User: How does a nanobody hold a helical surface where greasy side chains sit right beside acids and arginines? Bury too much charge and it pays; stay too polar and the greasy patch goes unused. My target is the YCII-related domain-containing protein from Micromonospora.
Target sequence: MRFILLKWLDGSGLPDISGWSVADIQRHSSYMDDVNRTIEATGELVSAHELAHPQQAIVVRADGSAPEVDALPAPGRHALAAYWLIDCTDHQRATEIATIISAAPGASALPLNHPIEVRPIMSWSTPMVDALPDWF
Starting nanobody: QVQLVESGGGLVQVGGSLRLSCVVSGSISSNYILGWYRQAPGKRREMVADIWPGGISFYAGSVKGRFTISRDNAKKTSYLQMNNVKPEDTGVYYCRLRDYYDYWGQGTQVTVSS

The predicted pose of the binder on its target:
């Protein structure tokens, strides 16, 4: 089964690293590299990317208006920081993988416990009609 | 300063079982990853199993369902239970600890014979 794991920025649009040392930043980065390598080694990683700073986002509408620049962060719009696309046995396994991502170390090596959204990806075997009434 | 000592390697028959242990000594953080890696002759070292803080474990596809990694945090010890061993499991098994720094043991030989 495929899941997408989503790390959202808070309302500020930036992670709060103001109290982090250089060592804290390096520890966090090394931990996230280890997450990706481990999931890759088990065959559960499809893709993972960190996204550019939200200020680089453009919002486009097909109504003839110009693309919105500097559109994130904004009230009512959370900025995505990173995603993991995984292929694993079930929702419980996806939750386990999300748990280690959530626990990434922050200032003084303390776990951040960031919320990680776990959402299953629809497949061709899932009826779109049954999903649409609940989703819309 | 941080030392990892593996034990429990040796000769085991195909289909048999073996338990490896890794004792960690020295000062380490509370948030560390314990793992087992192996190297067969002429091959690169490969991941076998990792156990993350909170007890979440990861296995290479070749050992999943046959091997079990565990940890005893009070004893600073990692265990690798190897069941239903196959000839391809032969190699030197290394304990690994990551807590920002990367530490390796000296290895213990496992030989699977028919």
């Amino acid at each position: 089964m495929r899941f997408i794991l989503l790390k959202w920025l808070d309302g500020s649009g930036l992670p709060d690293i103001s109290g982090w040392s250089v060592a804290d930043i390096q520890r966090h980065s090394s931990y996230m590299d280890d997450v990706n390598r481990t999931i890759e080694a088990t065959g559960e990683l499809v893709s993972a990317h960190e996204l550019a700073h939200p200020q680089q986002a453009i919002v486009v509408r097909a109504d003839g208006s110009a693309p919105e620049v500097d559109a994130l962060p904004a009230p009512g719009r959370h900025a995505l920081a990173a995603y993991w696309l995984i292929d694993c046995t079930d929702h419980q396994r996806a939750t386990e993988i999300a748990t280690i991502i959530s626990a990434a170390p922050g200032a003084s090596a303390l776990p951040l416990n960031h919320p990680i959204e776990v959402r299953p990806i629809m497949s061709w075997s899932t009826p779109m009609v049954d999903a649409l009434p609940d989703w819309f | 300063q941080v030392q990892l000592v593996e034990s429990g390697g040796g000769l085991v028959q195909v289909g048999g079982s073996l338990r490896l242990s890794c004792v960690v000594s020295g000062s380490i953080s509370s948030n560390y990853i314990l793992g087992w890696y192996r190297q067969a002759p002429g091959k690169r070292r490969e991941m076998v199993a990792d156990i993350w803080p909170g007890g979440i474990s990861f296995y290479a596809g070749s050992v999943k369902g046959r091997f079990t990694i565990s940890r005893d945090n009070a004893k600073k010890t990692s265990y690798l239970q190897m069941n239903n061993v196959k000839p391809e499991d032969t190699g030197v098994y290394y304990c690994r600890l990551r807590d920002y720094y990367d530490y390796w043991g000296q290895g213990t030989q496992v030989t699977v014979s028919s």

Reply: Numbering runs sequentially along each chain as shown. Nobody has measured any of this: the structures and the binding verdicts alike are computed predictions. In the starting model, W52 and F58 of the binder's CDR2 lie over the target's helices, around T38 and I100. I56 sits nearby against target E96, T99 and I100. In CDR3, R98 pairs with target D34, and Y100 reaches target Q26 and R27.

User: Start with R98F. The arginine in CDR3 lies against target D34 and forms a salt bridge with it. True or false: relative to the working design, R98F would favor binding to the target.

Reply: False; the prediction is that it strongly disfavors binding. The model no longer places F98 reliably, so there are no new contacts to read. Phenylalanine has no charge to offer D34, which probably explains much of the loss. R98 stays.

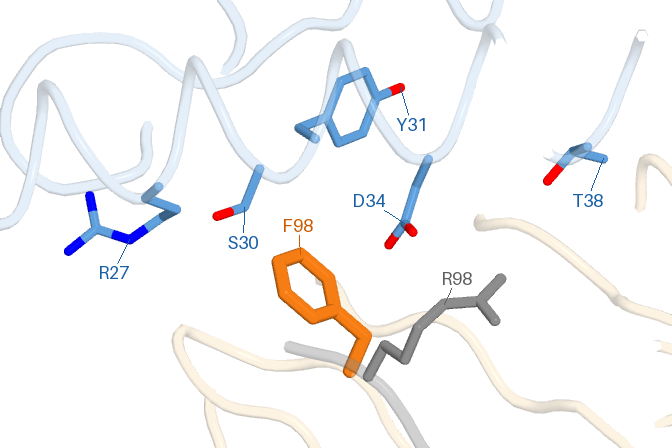
R98F in CDR3, with the old side chain gray, the new one orange, and target residues including R27, Y31 and D34 blue. Dashes in these pictures mark polar contacts in a single prediction; the text goes by what most predictions agree on, which may be fewer bonds.

User: Next, I56F/Y100A. I56 in CDR2 touches target E96, T99 and I100, while Y100 in CDR3 contacts target R27 and both contacts and hydrogen-bonds Q26. What is the expected binding outcome?

Reply: Probably diminished binding, by a plain margin. F56 keeps E96 and T99 but loses I100, and A100 has only a faint contact with R27. Binder R96 gains a salt bridge with target D34, yet the mutant still falls short. Alanine is too small to replace the tyrosine's contacts, though the pair can't tell us which swap costs more. Neither is kept.

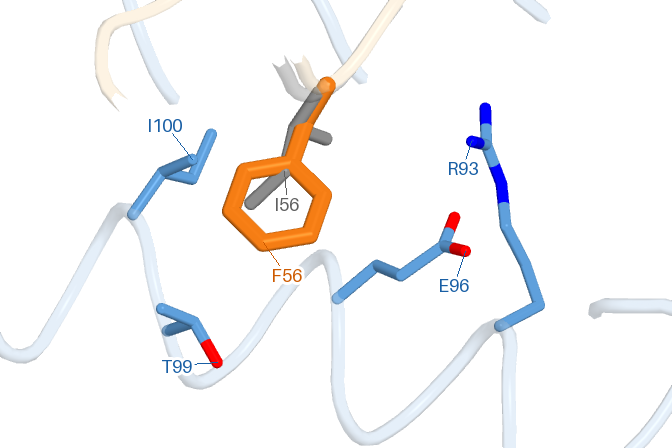
I56F in CDR2, beside target residues R93, E96, T99 and I100.

User: Y59V, then. This CDR2 tyrosine only grazes target T42. Is the mutant worse at binding than the working design?

Reply: No, it's predicted to be better, so V59 joins the working design. V59 itself only grazes T42, just as the tyrosine did. Elsewhere, M47 now reaches target T38 and the backbones of binder G61 and target A41 hydrogen-bond, while Y100 loses Q26. Those shifts don't clearly explain the gain; perhaps the bulky ring simply earned little here.

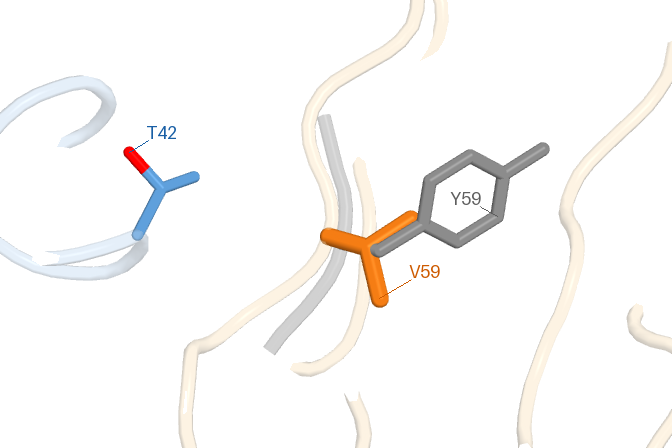
Y59V in CDR2, near target residue T42.

User: Now I56V/R98Y. I56 still covers target E96, T99 and I100, and R98 still has its salt bridge with target D34. Would ordering this mutant give me a better binder than I have now?

Reply: No, a much worse binder, going by the prediction. Neither new side chain gets a dependable position. Tyrosine, like the phenylalanine tried earlier at 98, can't supply the positive charge that faces D34, so R98Y is a likely contributor. What I56V does alone remains unknown. Both swaps are dropped.

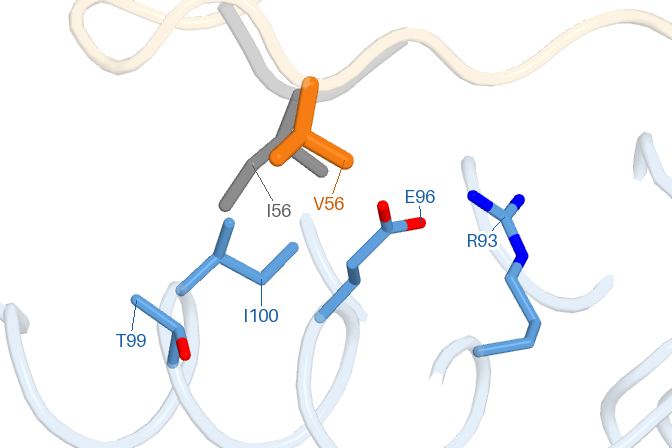
I56V laid onto the earlier design's pose, near target residues R93, E96, T99 and I100.

User: Try D50V/Y100H. D50 in CDR2 hydrogen-bonds to target T38, and Y100 now rests only on target R27. In what direction, if any, would this move binding?

Reply: Upward, by prediction, and both swaps are carried forward. V50 merely brushes T38, but H100 makes a backbone hydrogen bond to target R27 and its side chain meets A109. Binder R96 also forms a salt bridge with target D34, I33 reaches Y31, and W52 trades contacts with D34 and V35 for a hydrogen bond to Y31. The added charge pairing may help, but the two swaps can't be credited separately.

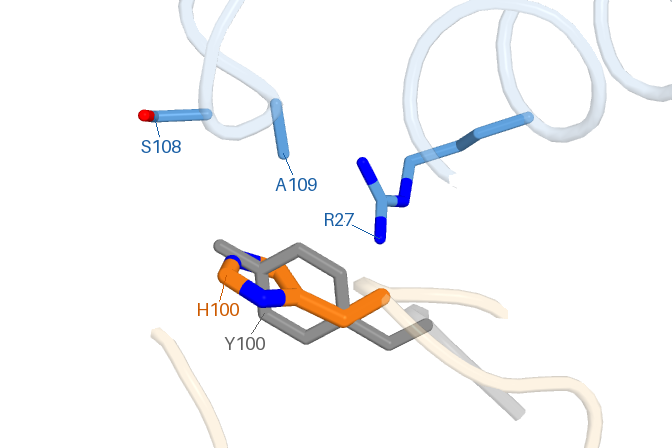
Y100H in CDR3, beside target residues R27, S108 and A109.

User: What about I56K/H100W? I56 lies against target E96, T99 and I100; H100 has its backbone bond to R27 and its contact with A109. True or false: this mutant would favor binding over the working design.

Reply: False; it is predicted to disfavor binding heavily. The model can't settle either new residue. A lysine could in principle attract E96, but it also puts charge where a greasy side chain met I100, which may be part of the trouble. The larger tryptophan could equally be to blame. I56 and H100 remain.

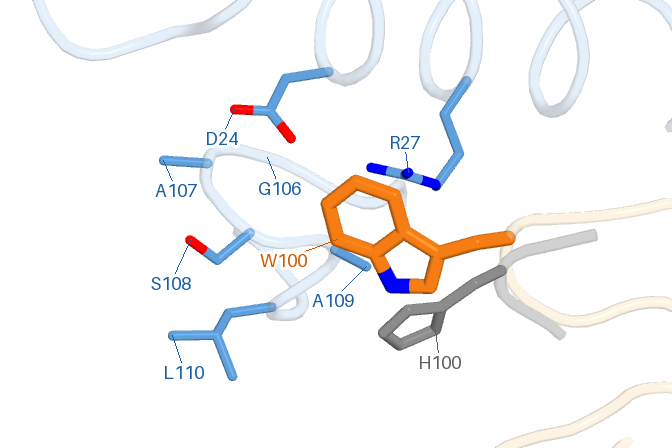
H100W laid onto the earlier design's pose, near target residues R27, S108 and A109.

User: P53M on its own? P53 in CDR2 has no steady contact with the target. What is the expected outcome?

Reply: Probably diminished binding, a plain step down. Yet M53 does gain contact with target Y31 and I100, and W52 recovers D34 and V35 while losing its hydrogen bond to Y31. On contacts alone I'd expect better, so they don't explain this result. P53 stays for now.

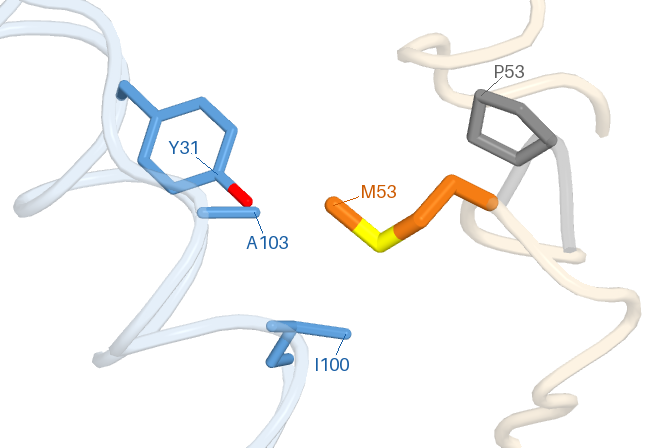
P53M in CDR2, with target residues Y31, I100 and A103.

User: I56A/R98H. I56 has its usual three target neighbors. R98 now does more: a salt bridge with target D34, hydrogen bonds to S30 and to the backbone of R27, and contact with S30 and Y31. Is the mutant worse than the working design?

Reply: Yes, far worse as modelled, with neither new side chain placed convincingly. Histidine is shorter than arginine and often uncharged, so it probably can't do the same work beside D34. Alanine also gives up most of isoleucine's greasy surface, and that share of the loss can't be separated out. The working design is unchanged.

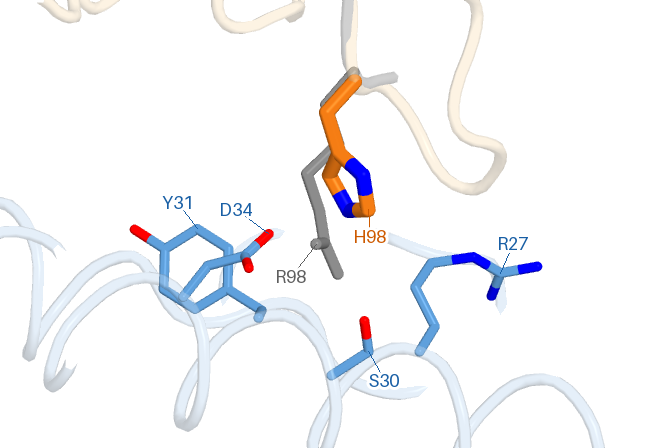
R98H laid onto the earlier design's pose, near target residues R27, S30, Y31 and D34.

User: I33Y/I56F next. I33 in CDR1 touches target Y31, and I56 again covers E96, T99 and I100. Would ordering it give me a better binder?

Reply: No, a much worse one is expected. Neither residue has a trustworthy position in the model. Both swaps put a large ring where a smaller greasy side chain sat, so crowding is a reasonable guess, but only a guess. Both isoleucines stay.

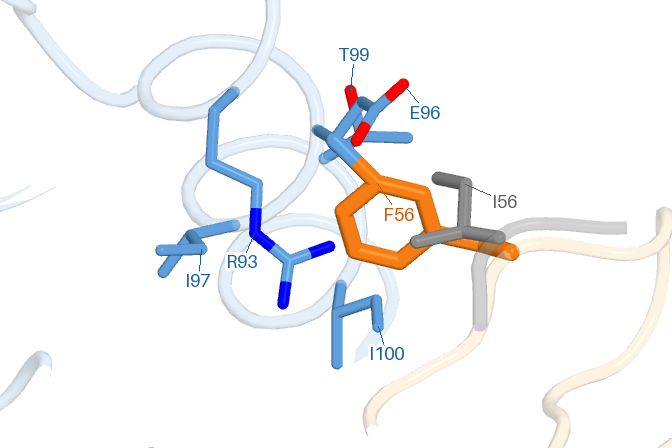
I56F in CDR2, near target residues R93, E96, I97, T99 and I100.

User: P53M again, now as P53M/S57P. P53 still lacks a steady target contact, and S57 in CDR2 makes a backbone hydrogen bond to target R93. In what direction would binding move?

Reply: Upward, according to the prediction, and both swaps enter the working design. M53 reaches target Y31, I100 and A103, while P57 keeps the backbone bond to R93. Y32 newly contacts Y31 and D34 and hydrogen-bonds to D34. In exchange, I56 loses I100, I33 loses Y31, and W52 loses its bond to Y31. Methionine suits a greasy patch, but P53M alone fell short, so its value seems to depend on the company it keeps. S57P hasn't been tested alone.

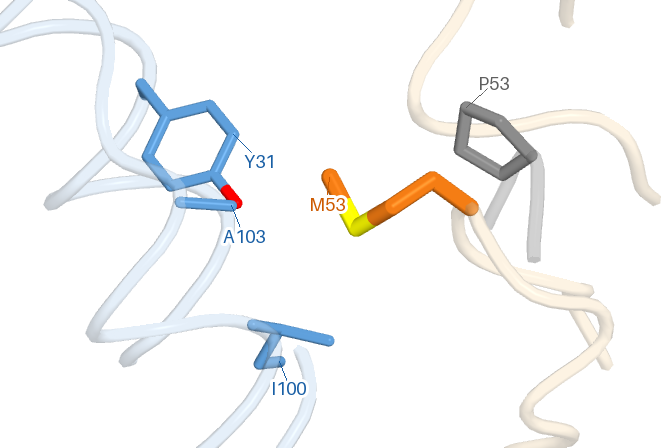
P53M in the P53M/S57P mutant, with target residues Y31, I100 and A103.

User: Y32P/R96Y. Y32 in CDR1 contacts target Y31 and D34 and hydrogen-bonds to D34; R96 in CDR3 has a salt bridge with D34. True or false: the mutant would favor binding.

Reply: False; binding is predicted to suffer badly. P32 finds no steady contact and Y96 only skims D34. W52 also loses its hydrogen bond to T38, though R98 gains one to S30. Two polar links to one acid disappear together, which plausibly explains the drop without saying which matters more. Y32 and R96 are retained.

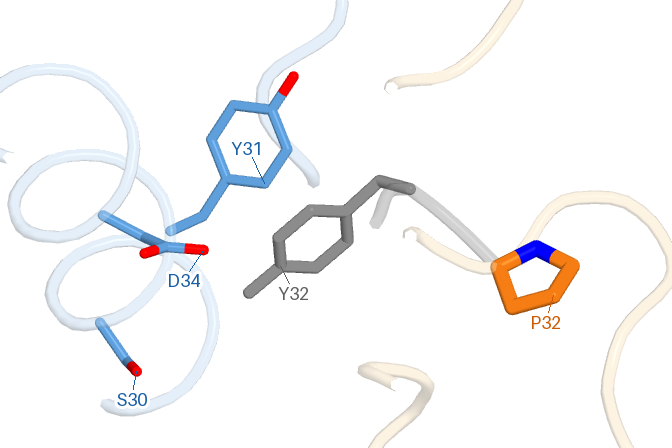
Y32P in CDR1, beside target residues S30, Y31 and D34.

User: Consider W52N/F58D. W52 touches target Y31, D34, V35, T38 and I100 and hydrogen-bonds to T38. F58 covers T38, T42, R93, I97 and I100. What is the expected outcome?

Reply: Probably much diminished binding. The model offers no reliable position for either replacement. Two broad aromatic side chains give way to small polar ones, one of them charged, over a largely greasy patch, so lost greasy contact is the likely cause. The split between them is unknown, and the working design keeps both rings.

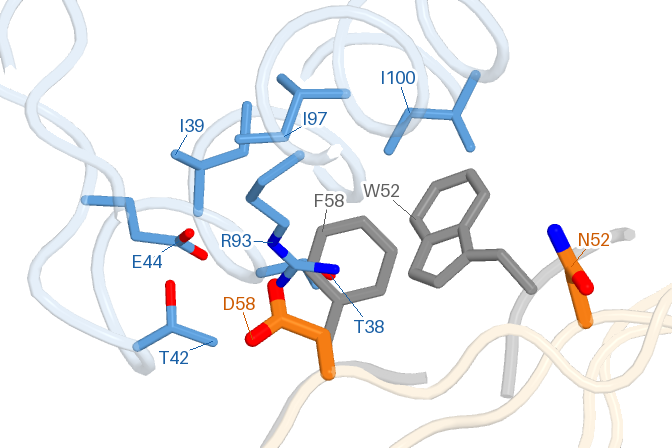
W52N and F58D laid onto the earlier design's pose, near target residues T38, T42, R93, I97 and I100.

User: W52D/V59S, then. W52 has the same broad contacts, and V59 just grazes target T42. Is this mutant worse than the working design?

Reply: Yes, far worse by prediction, and again neither new side chain is placed with confidence. Aspartate is small and negative, a poor stand-in for tryptophan near target D34, so W52D is the likelier culprit. V59S can't be cleared, though. Neither swap is adopted.

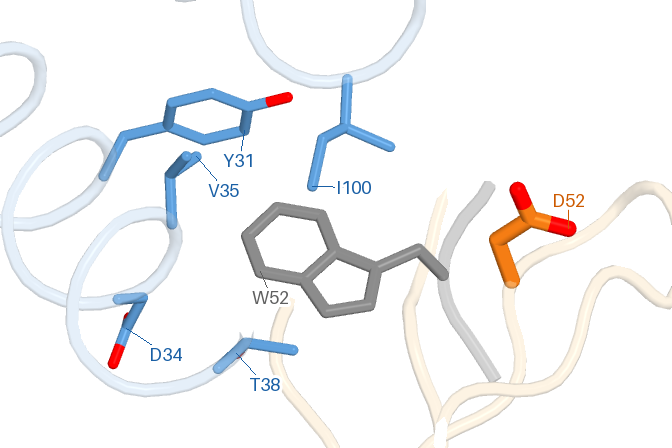
W52D laid onto the earlier design's pose, near target residues Y31, D34, V35, T38 and I100.

User: W52M keeps that position greasy, and it comes alone. W52 still spans Y31 to I100 on the target and bonds to T38. Would ordering it give me a better binder?

Reply: No, a worse binder is predicted, by a plain rather than a large margin. M52 holds on to T38 and I100 but loses Y31, D34, V35 and the hydrogen bond, and I56 loses T99. Methionine is greasy but lacks the broad ring, which probably explains the shortfall. W52 stays.

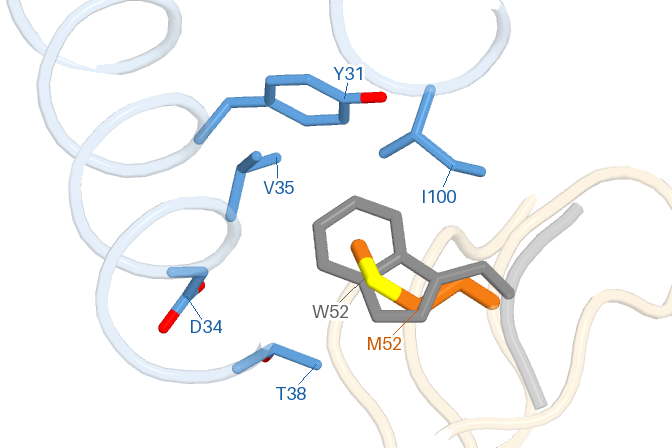
W52M in CDR2, beside target residues Y31, D34, V35, T38 and I100.

User: W52H/R96N? W52 has those same contacts, and R96 its salt bridge with target D34. In what direction would binding move?

Reply: Sharply downward, as computed, with no dependable position for H52 or N96. Histidine is a smaller, more polar ring, and asparagine has no charge to pair with D34. Either loss could contribute, and the pair doesn't separate them. Both original residues remain.

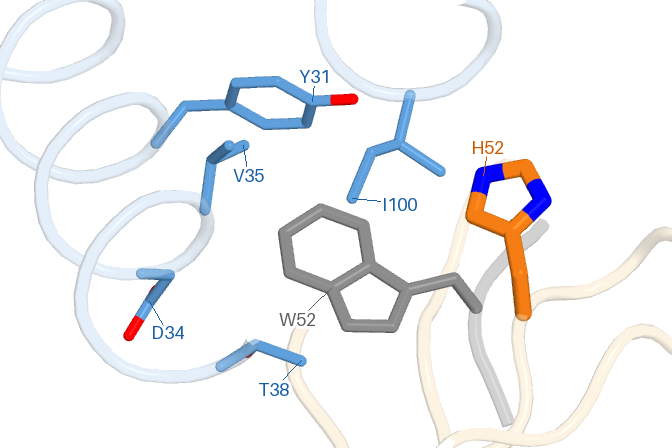
W52H laid onto the earlier design's pose, near target residues Y31, D34, V35, T38 and I100.

User: And P57M/R96Y? P57 makes its backbone hydrogen bond to target R93, and R96 still pairs with D34. True or false: it would favor binding.

Reply: False; the prediction is strongly disfavored binding. M57 keeps the backbone bond, but Y96 has no steady target contact. R98 gains a hydrogen bond to S30, while M53 loses A103. The missing charge at 96 is the natural suspect, though P57M isn't ruled out. Neither swap is kept.

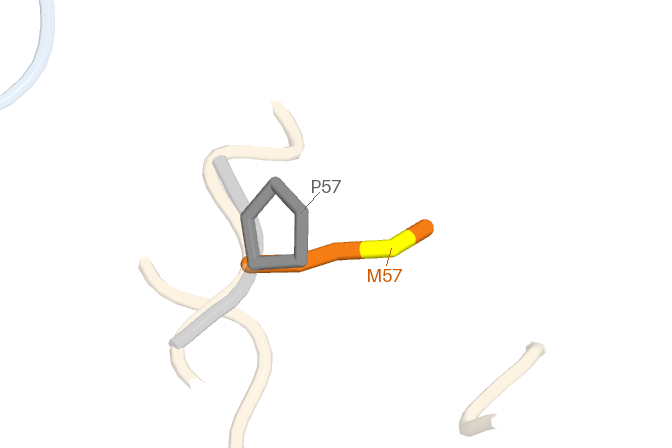
P57M in CDR2, where no target residue is close enough to be drawn.

User: So where does the working design end up?

Reply: The overall best is the P53M/S57P mutant, which also carries Y59V and D50V/Y100H. It is predicted to bind far better than the starting nanobody.
Final nanobody: QVQLVESGGGLVQVGGSLRLSCVVSGSISSNYILGWYRQAPGKRREMVAVIWMGGIPFVAGSVKGRFTISRDNAKKTSYLQMNNVKPEDTGVYYCRLRDHYDYWGQGTQVTVSS

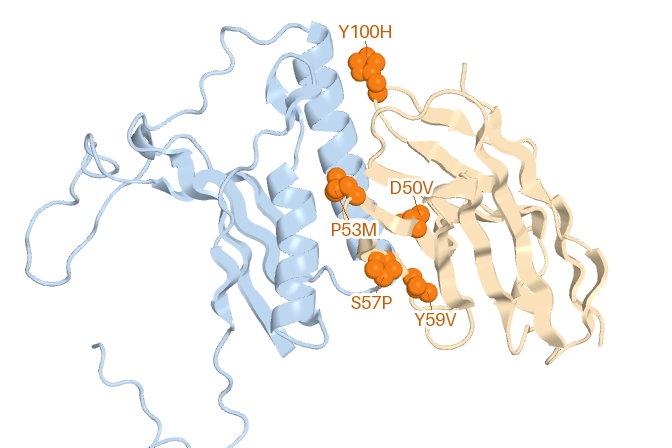
The whole final complex, target pale blue and binder pale orange, with the side chains that differ from the start as orange spheres.

User: What does this target want from a binder, then?

Reply: The predictions favor a broad aromatic at 52, over target Y31, V35, T38 and I100. Methionine alone there is worse, and the small or polar replacements fail badly, though always in pairs. F58 covers the neighboring greasy patch, and the one acid tried there failed alongside W52N.

Facing target D34, they favor arginine at 98: phenylalanine alone is very costly, and tyrosine and histidine fail in pairs. R96 looks similar, but every swap there came with another. Y32 adds a polar link to D34, with the same caution.

At 56, isoleucine is the safe choice; no replacement has helped, though none was tried alone. Position 59 tolerates losing its tyrosine. Methionine at 53 is favored only together with proline at 57, and histidine at 100 came in with D50V, so treat each pair as a unit. Above all, avoid stripping positive charge from around D34 or putting small polar side chains where the CDR2 rings lie.